Nanobody variants against a bacterial UPF0033 domain-containing protein

A lone tryptophan sits in one of the helices of the target, a bacterial UPF0033 domain-containing protein. The surface around it mixes small hydrophobic side chains with lysines and aspartates.

Target sequence: MKEDRLLDASGLSCPMPVVKAAKEMKSLQPGQVLKIVATDRGSLADIPAWAEDTGNELLESKTEGSSYLFLVRKGAP

The binder was a 120-residue nanobody (VHH), which started as: QLQLVESGGGLVQPGGSLRLSCEASGFTSDLGYMGWYRQAPGKQRELVAYILSGGRTFYADSVKGRFTISRDNAKNTVYLQMNSLRPEDTAIYYCAKDVFDSGGDDDFYWGKGTPVTVSS

This is the structural model for those sequences.
């Protein structure tokens, strides 16, 4: 899937990946997709929880090597 | 005028309790992510706790089980209940809020801080 925005949060510690993801999401339109790359293990809990809590859709969550990858689609307000 | 105003700090004996408050004003949207950091003399500022917009909470290992973060959205205020305080908790405690209301490069708005001293 081709994302509309990439957030590279590699090397950032909790809670920075989810904080920056929320900031990026504010500039997206409903239906657009944010790809998040993180290396902090806390993101495995933070990103799905954030998506659910804010009405956004987690399309994909996977681990590739030492990186965690997430695709989140912006929901309607 | 965006403002974060901390209160509730002070001097307390080991084993005691304090409740910190952080009132956010001048922000144009619902409170997003808010948290507490602390900085002891000669040390780097470290995360204590934060609360997500949906109410989920996160704590540093050093405070888990002793501190509780909570939020009152009607008052635009977050609280940090600090129990079983130790001398190692001595620091200036800073409130932090996400920067959703600005386009700046900073990751958080910071309050001025409220000092906490745990000493016999």
């Amino acid at each position: 899937m081709k994302e509309d925005r990439l957030l590279d949060a590699s090397g950032l510690s909790c809670p920075m990946p989810v904080v920056k993801a929320a900031k990026e999401m504010k500039s997206l339109q409903p239906g657009q997709v944010l790809k998040i790359v993180a290396t902090d293990r806390g993101s495995l809990a933070d990103i799905p929880a954030w998506a659910e809590d804010t009405g956004n859709e987690l399309l994909e969550s996977k681990t590739e090597g030492s990186s965690y990858l997430f695709l989140v689609r912006k929901g309607a307000p | 005028q965006l403002q974060l105003v901390e209160s509730g700090g002070g001097l307390v004996q080991p084993g005691g309790s304090l409740r910190l408050s952080c009132e956010a004003s001048g922000f144009t949207s619902d409170l997003g992510y808010m948290g507490w950091y602390r900085q002891a003399p000669g040390k780097q500022r470290e995360l204590v706790a934060y609360i997500l917009s949906g109410g989920r909470t996160f704590y540093a290992d050093s405070v888990k089980g002793r501190f509780t973060i909570s939020r009152d959205n009607a008052k635009n205020t977050v609280y940090l209940q600090m129990n079983s305080l130790r001398p190692e908790d001595t620091a200036i405690y800073y409130c932090a809020k996400d920067v959703f209301d600005s386009g700046g490069d900073d990751d958080f708005y910071w309050g001025k801080g409220t000092p906490v001293t745990v000493s016999s």

All structures and binding effects here were inferred by computation, and none was observed experimentally. Numbering is sequential along each chain and follows no antibody scheme. Each variant was built on the best design so far, called the baseline, and compared with it. The first baseline was the starting design, which could not be placed reliably on the target.

In the presence of Y33W+G54N, predicted binding to the target appeared diminished. The changes enlarged an aromatic side chain in the binder's CDR1 loop and replaced a flexible glycine in CDR2 with a polar amide. Neither design had a dependable pose, so no contact could explain the decline. Both changes were dropped.

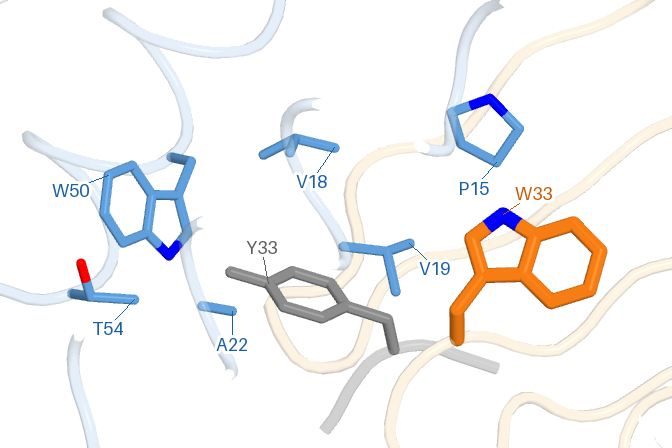
Y33W with target P15, V18, V19, A22, W50 and T54, showing the old side chain in gray, the new in orange and target residues in blue. Only one of the repeated predictions is pictured each time, with dashes for its possible hydrogen bonds; the text goes by what most predictions agree on, which may be fewer bonds.

S53T+F100Y, in CDR2 and CDR3, had a roughly neutral influence on modelled binding. This variant did settle into a pose, with binder T53 against target D53. Binder Y100 lay against target A22 and K26 and made a backbone hydrogen bond to that lysine. The added methyl and hydroxyl were conservative changes that brought no clear advantage, and the starting design remained the baseline.

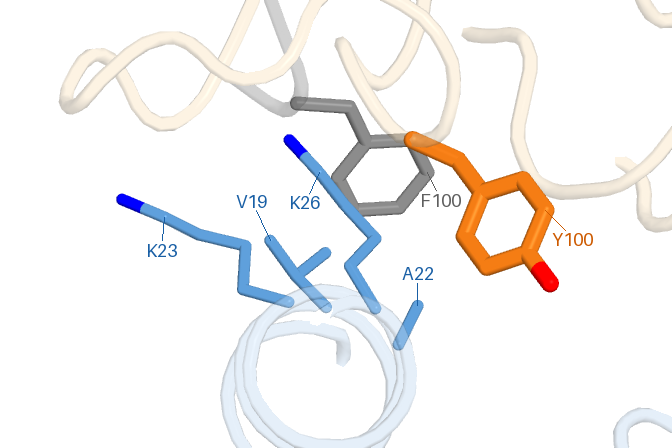
F100Y with target V19, A22, K23 and K26.

With L31I+F100V in place, the binder was predicted to bind the target better. The complex became well defined, with I31 in CDR1 touching target A22 and V100 in CDR3 resting on target A22, K23 and K26. A compact valine may sit against this helix face more easily than a phenyl ring, but the two changes were not tested separately. Both entered the new baseline.

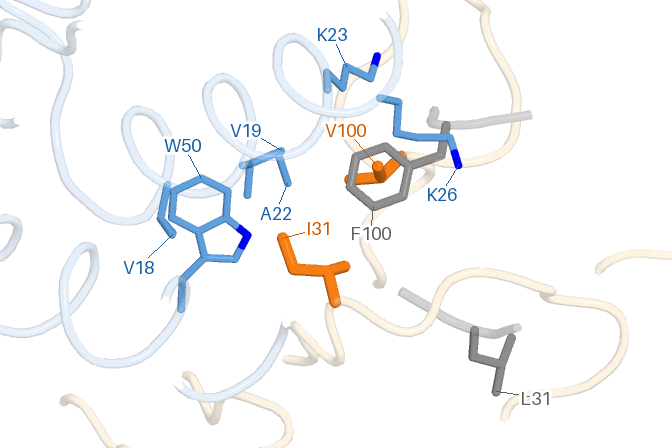
L31I+F100V with target V18, V19, A22, K23, K26 and W50.

The computed effect of R56F+V99W on binding, judged against that baseline, was a reduction. R56 in CDR2 had lain along target A45, D46 and A49 and formed a salt bridge with D46, while V99 in CDR3 had only grazed target K23. With two bulky aromatics in their place, the pose became uncertain. Lost charge pairing, crowding or both could have been responsible, and neither change was kept.

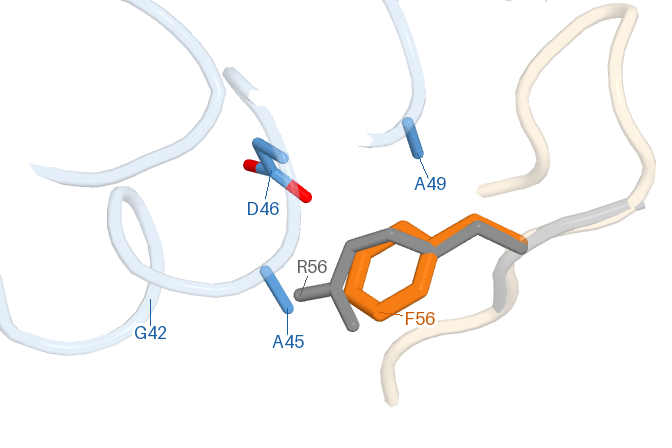
R56F laid onto the earlier design's pose, with target G42, A45, D46 and A49.

Adding Y33F+F108L was predicted to make binding tighter. In CDR1, Y33 had contacted target P15, and F33, lacking the hydroxyl, reached target V19 as well. In CDR3, the smaller L108 kept the contacts of F108 with target M16 and V19, and neighbouring binder D107 gained packing against target K20. This nonpolar patch may prefer a ring without a polar tip, or the leucine may have freed some room. The pair was carried forward.

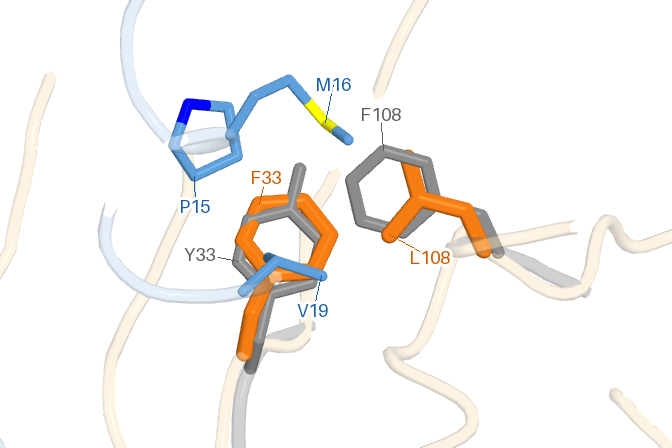
Y33F+F108L with target P15, M16 and V19.

With I31L, which restored the starting residue in CDR1, modelled binding appeared greatly enhanced. Isoleucine had leaned on target T54, whereas leucine nestled among target V18, V19, A22 and W50. The two side chains are the same size, but leucine branches farther from the backbone, which probably let it fit this hydrophobic hollow between the helices. Elsewhere, binder D30 took up the contact with target T54, binder V100 reached target V19, and binder G104 gained a backbone hydrogen bond to target K23. Binder D107 gave up its packing against target K20. This variant became the baseline.

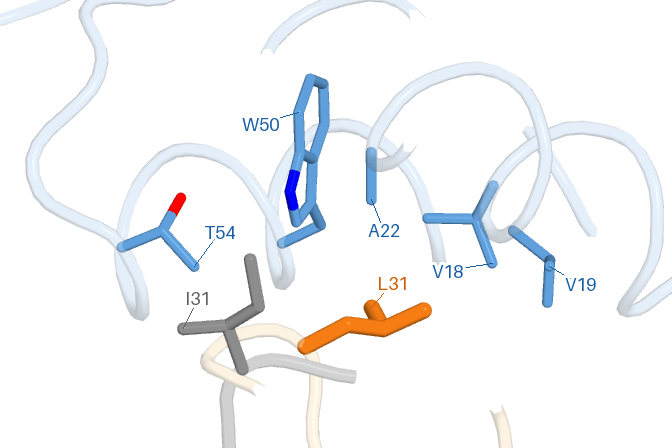
I31L with target V18, V19, A22, W50 and T54.

V100Y+D107L, both in CDR3, strongly disfavored binding in the prediction. Binder V100 had covered target V19, A22 and K23, and binder D107 had rested on target M16 and V19 while forming salt bridges with K20 and K23. The variant adopted a different pose, in which Y100 met target K26 and L107 found no consistent partner. Extra bulk and lost charge were both plausible causes. The baseline stood.

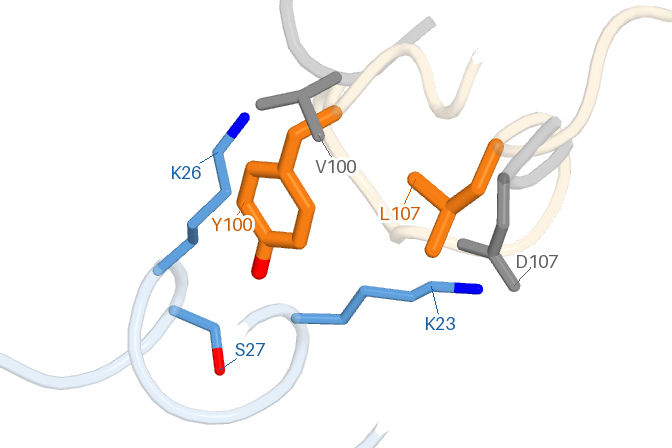
V100Y+D107L with target K23, K26 and S27, the old binder laid onto the new pose.

With L31Y+G54A in place, the binder was expected to bind far worse. Binder Y31 still touched target A22 and W50 but traded V18 and V19 for T54, suggesting that the ring fitted the hollow poorly. In CDR2, A54 touched target D53 without the backbone hydrogen bond that glycine had made. New contacts elsewhere, including a hydrogen bond from binder S53 to target D53, evidently did not compensate. Either change could have done the damage, and both were discarded.

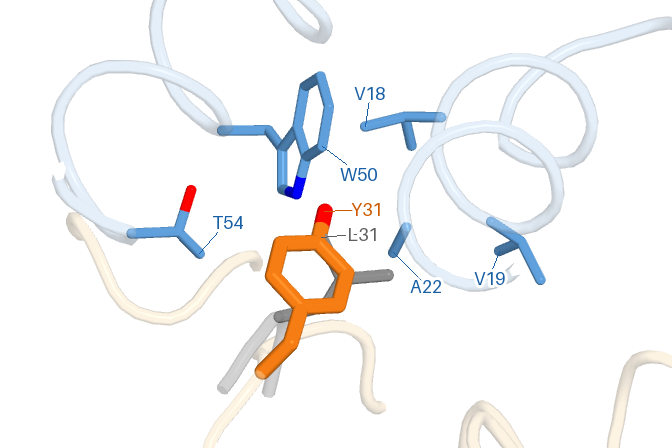
L31Y with target V18, V19, A22, W50 and T54.

The effect of R56Y on predicted binding was a large reduction from the baseline. The tyrosine lay against target A49, W50 and D53, and the arginine's salt bridge to target D46 was gone. The pose shifted too, costing binder D30 its salt bridge to target K26 and binder L31 its contact with target V18, although binder D106 gained a salt bridge to target K20. The arginine may therefore have helped hold the whole interface in register, and it was retained.

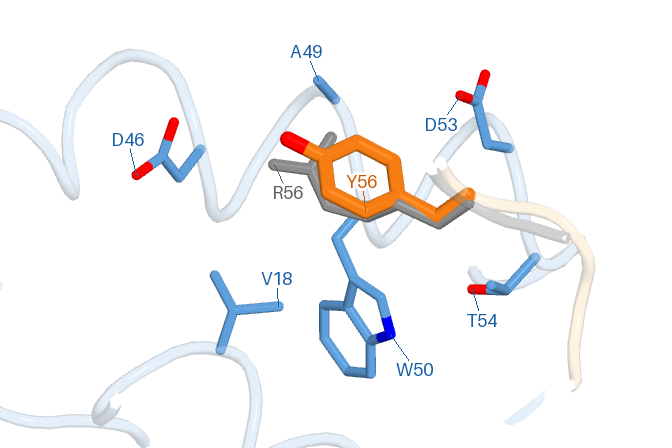
R56Y with target V18, D46, A49, W50, D53 and T54, the old binder laid onto the new pose.

Adding G104Y+D105E to CDR3 left computed binding about the same. The backbone hydrogen bond to target K23 passed from binder position 104 to 105, and the new tyrosine only brushed that lysine. Binder D101 gained packing against target K26, while binder V100 and D107 lost touch with target V19. This stretch of loop seemed to tolerate larger side chains, perhaps because it engaged the target mainly through backbone. The changes were not adopted.

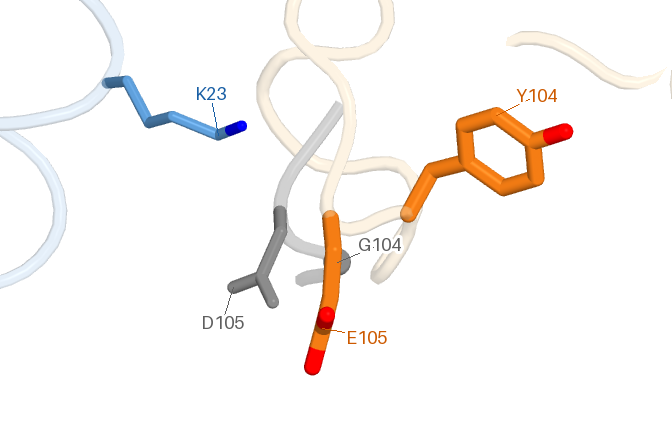
G104Y+D105E with target K23.

In the presence of R56S+V100S, predicted binding appeared sharply diminished, and no reliable pose remained. Serine is too short to reproduce the reach of binder R56 along target A45, D46 and A49, and it has no charge to offer D46. It also lacks the nonpolar surface that binder V100 had presented to target V19, A22 and K23. The two losses could not be weighed separately, and the variant was set aside.

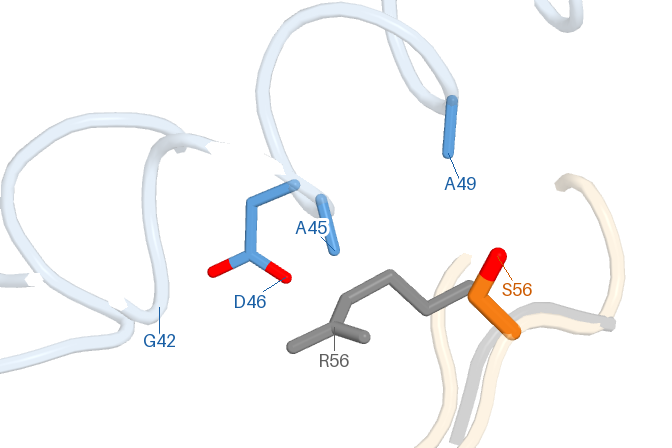
R56S laid onto the earlier design's pose, with target G42, A45, D46 and A49.

D101S+D107V within CDR3 heavily disfavored modelled binding. Binder D101 had formed a salt bridge with target K26, and binder D107 with target K20 and K23. Without these carboxylates the nanobody could no longer be placed with confidence. The lysines lie on successive turns of one helix, making a positive stripe that probably needs acidic partners. Both aspartates stayed in the baseline.

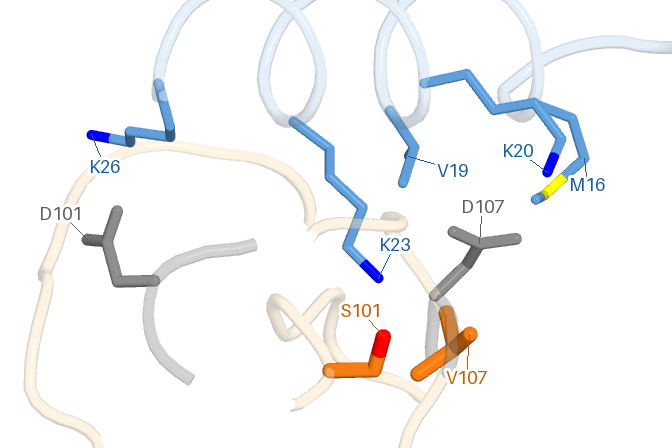
D101S+D107V laid onto the earlier design's pose, with target M16, V19, K20, K23 and K26.

Carrying R56T, the binder was predicted to bind the target far worse. Threonine preserved the contacts with target A45 and A49 but lost both the packing and the salt bridge at target D46. Binder L52 came against D46 instead, and binder L47 and F58 met target C14. Nonpolar contact was apparently a poor substitute for the ion pair, and the change was rejected.

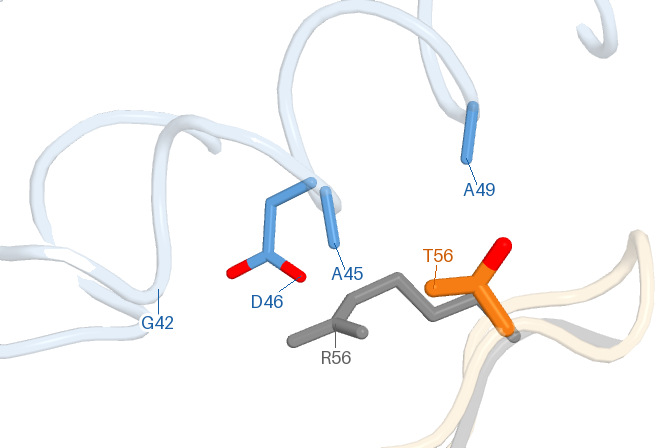
R56T with target G42, A45, D46 and A49.

Judged against the baseline, the computed effect of R56K was a steep reduction in binding. Lysine kept the positive charge, yet it merely skimmed target A49 and made no salt bridge to target D46. Binder D30 and V100 also slipped off target T54 and V19, respectively. Charge alone thus seemed insufficient, and the site probably relied on arginine's longer reach and its flat guanidinium group, which pairs well with a carboxylate. The baseline was unchanged.

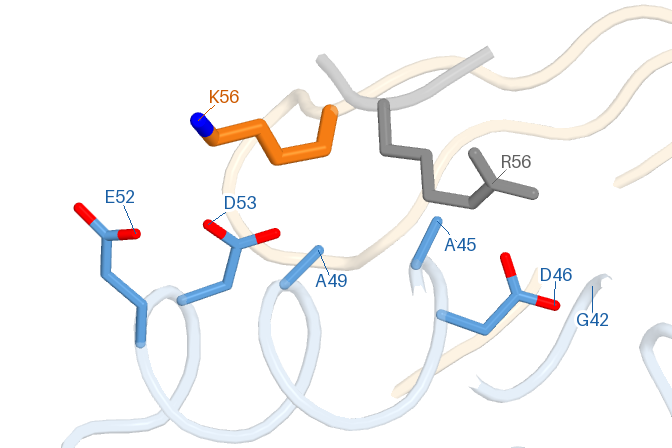
R56K with target G42, A45, D46, A49, E52 and D53.

Adding D30H to CDR1 was expected to make binding much weaker. The aspartate had formed a salt bridge with target K26 and rested against target T54, whereas histidine held no lasting contact. Next door, binder L31 lost target V18, V19 and A22, although binder F33 and L108 picked up V19. The aspartate may have served both to pair with the lysine and to keep the leucine seated. It was left in place.

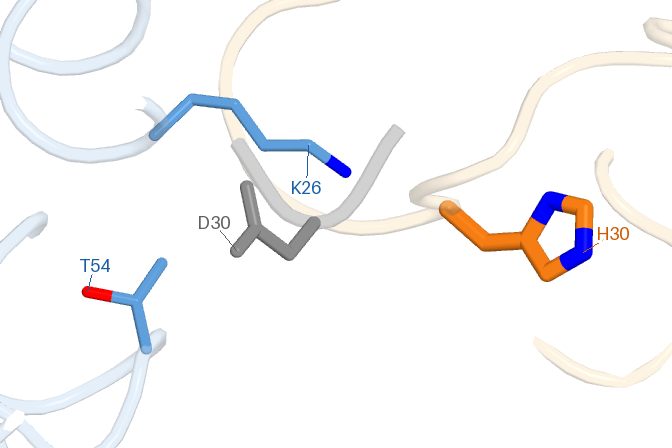
D30H with target K26 and T54.

With D107W in CDR3, modelled binding appeared greatly diminished. The aspartate had lain over target M16 and V19 with its charge paired to target K20 and K23, and the tryptophan variant had no trustworthy pose. An indole offers ample hydrophobic surface, but it cannot form those salt bridges and may have been too large for the space. The change was not kept.

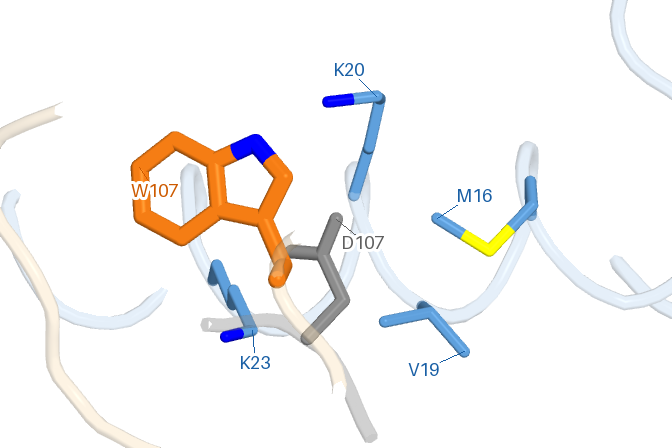
D107W with target M16, V19, K20 and K23.

L52T within CDR2 strongly disfavored predicted binding. The leucine had made only glancing contact with target D46 and D53, yet threonine left the pose unresolved. The direct contacts did not explain so large an effect. One possibility is that leucine supported the loop carrying binder G54 and R56. This change was also dropped.

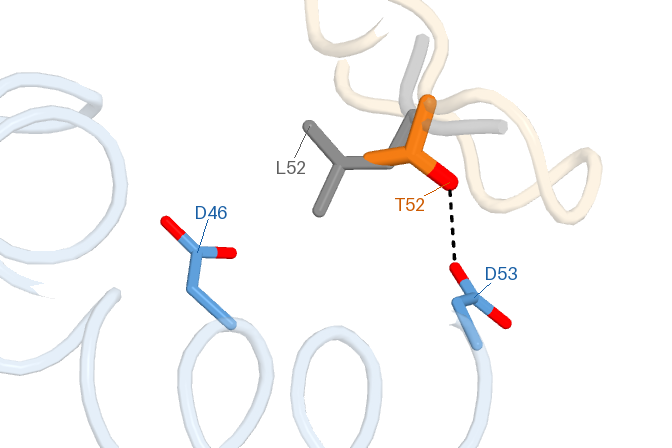
L52T with target D46 and D53.

The best design overall was the baseline reached with I31L. It differed from the start by Y33F+F100V+F108L, had a confidently modelled interface, and was predicted to bind far better than the starting nanobody.

Final sequence: QLQLVESGGGLVQPGGSLRLSCEASGFTSDLGFMGWYRQAPGKQRELVAYILSGGRTFYADSVKGRFTISRDNAKNTVYLQMNSLRPEDTAIYYCAKDVVDSGGDDDLYWGKGTPVTVSS

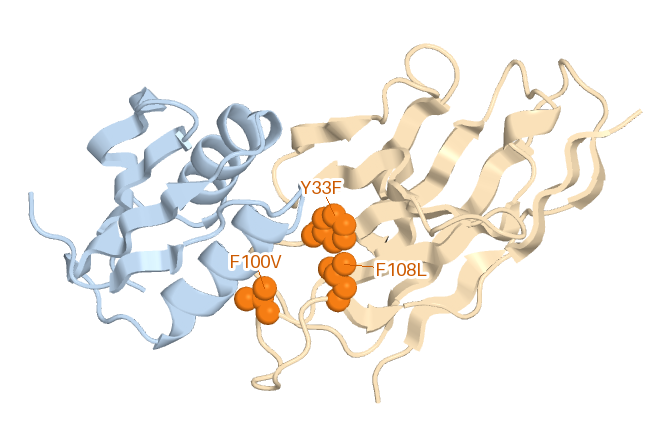
The whole final complex, with the target in pale blue, the binder in pale orange and the side chains that differ from the start as orange spheres.

Taken together, the predictions favored a closely fitted hydrophobic centre flanked by matched charges. At the centre they preferred leucine at binder position 31, against target V18, V19, A22 and W50. They also favored valine at binder position 100 on target V19, A22 and K23, phenylalanine at 33 by target P15, and leucine at 108, although these were only tested in paired changes. On one flank, binder R56 paired with target D46, which also made a hydrogen bond with binder Y50. On the other, binder D30 and D101 met target K26, and binder D107 met target K20 and K23. Binder G54, G104 and D106 added backbone hydrogen bonds.

The predictions argued against replacing the binder's R56, even with lysine, against removing the aspartates that paired with the target's lysines, and against threonine at binder position 52. Isoleucine at 31 was much less favorable than leucine, and variants that included an aromatic ring at 31 or 100 never improved on their baseline. Extra bulk was tolerated at binder positions 104 and 105, but brought no predicted gain.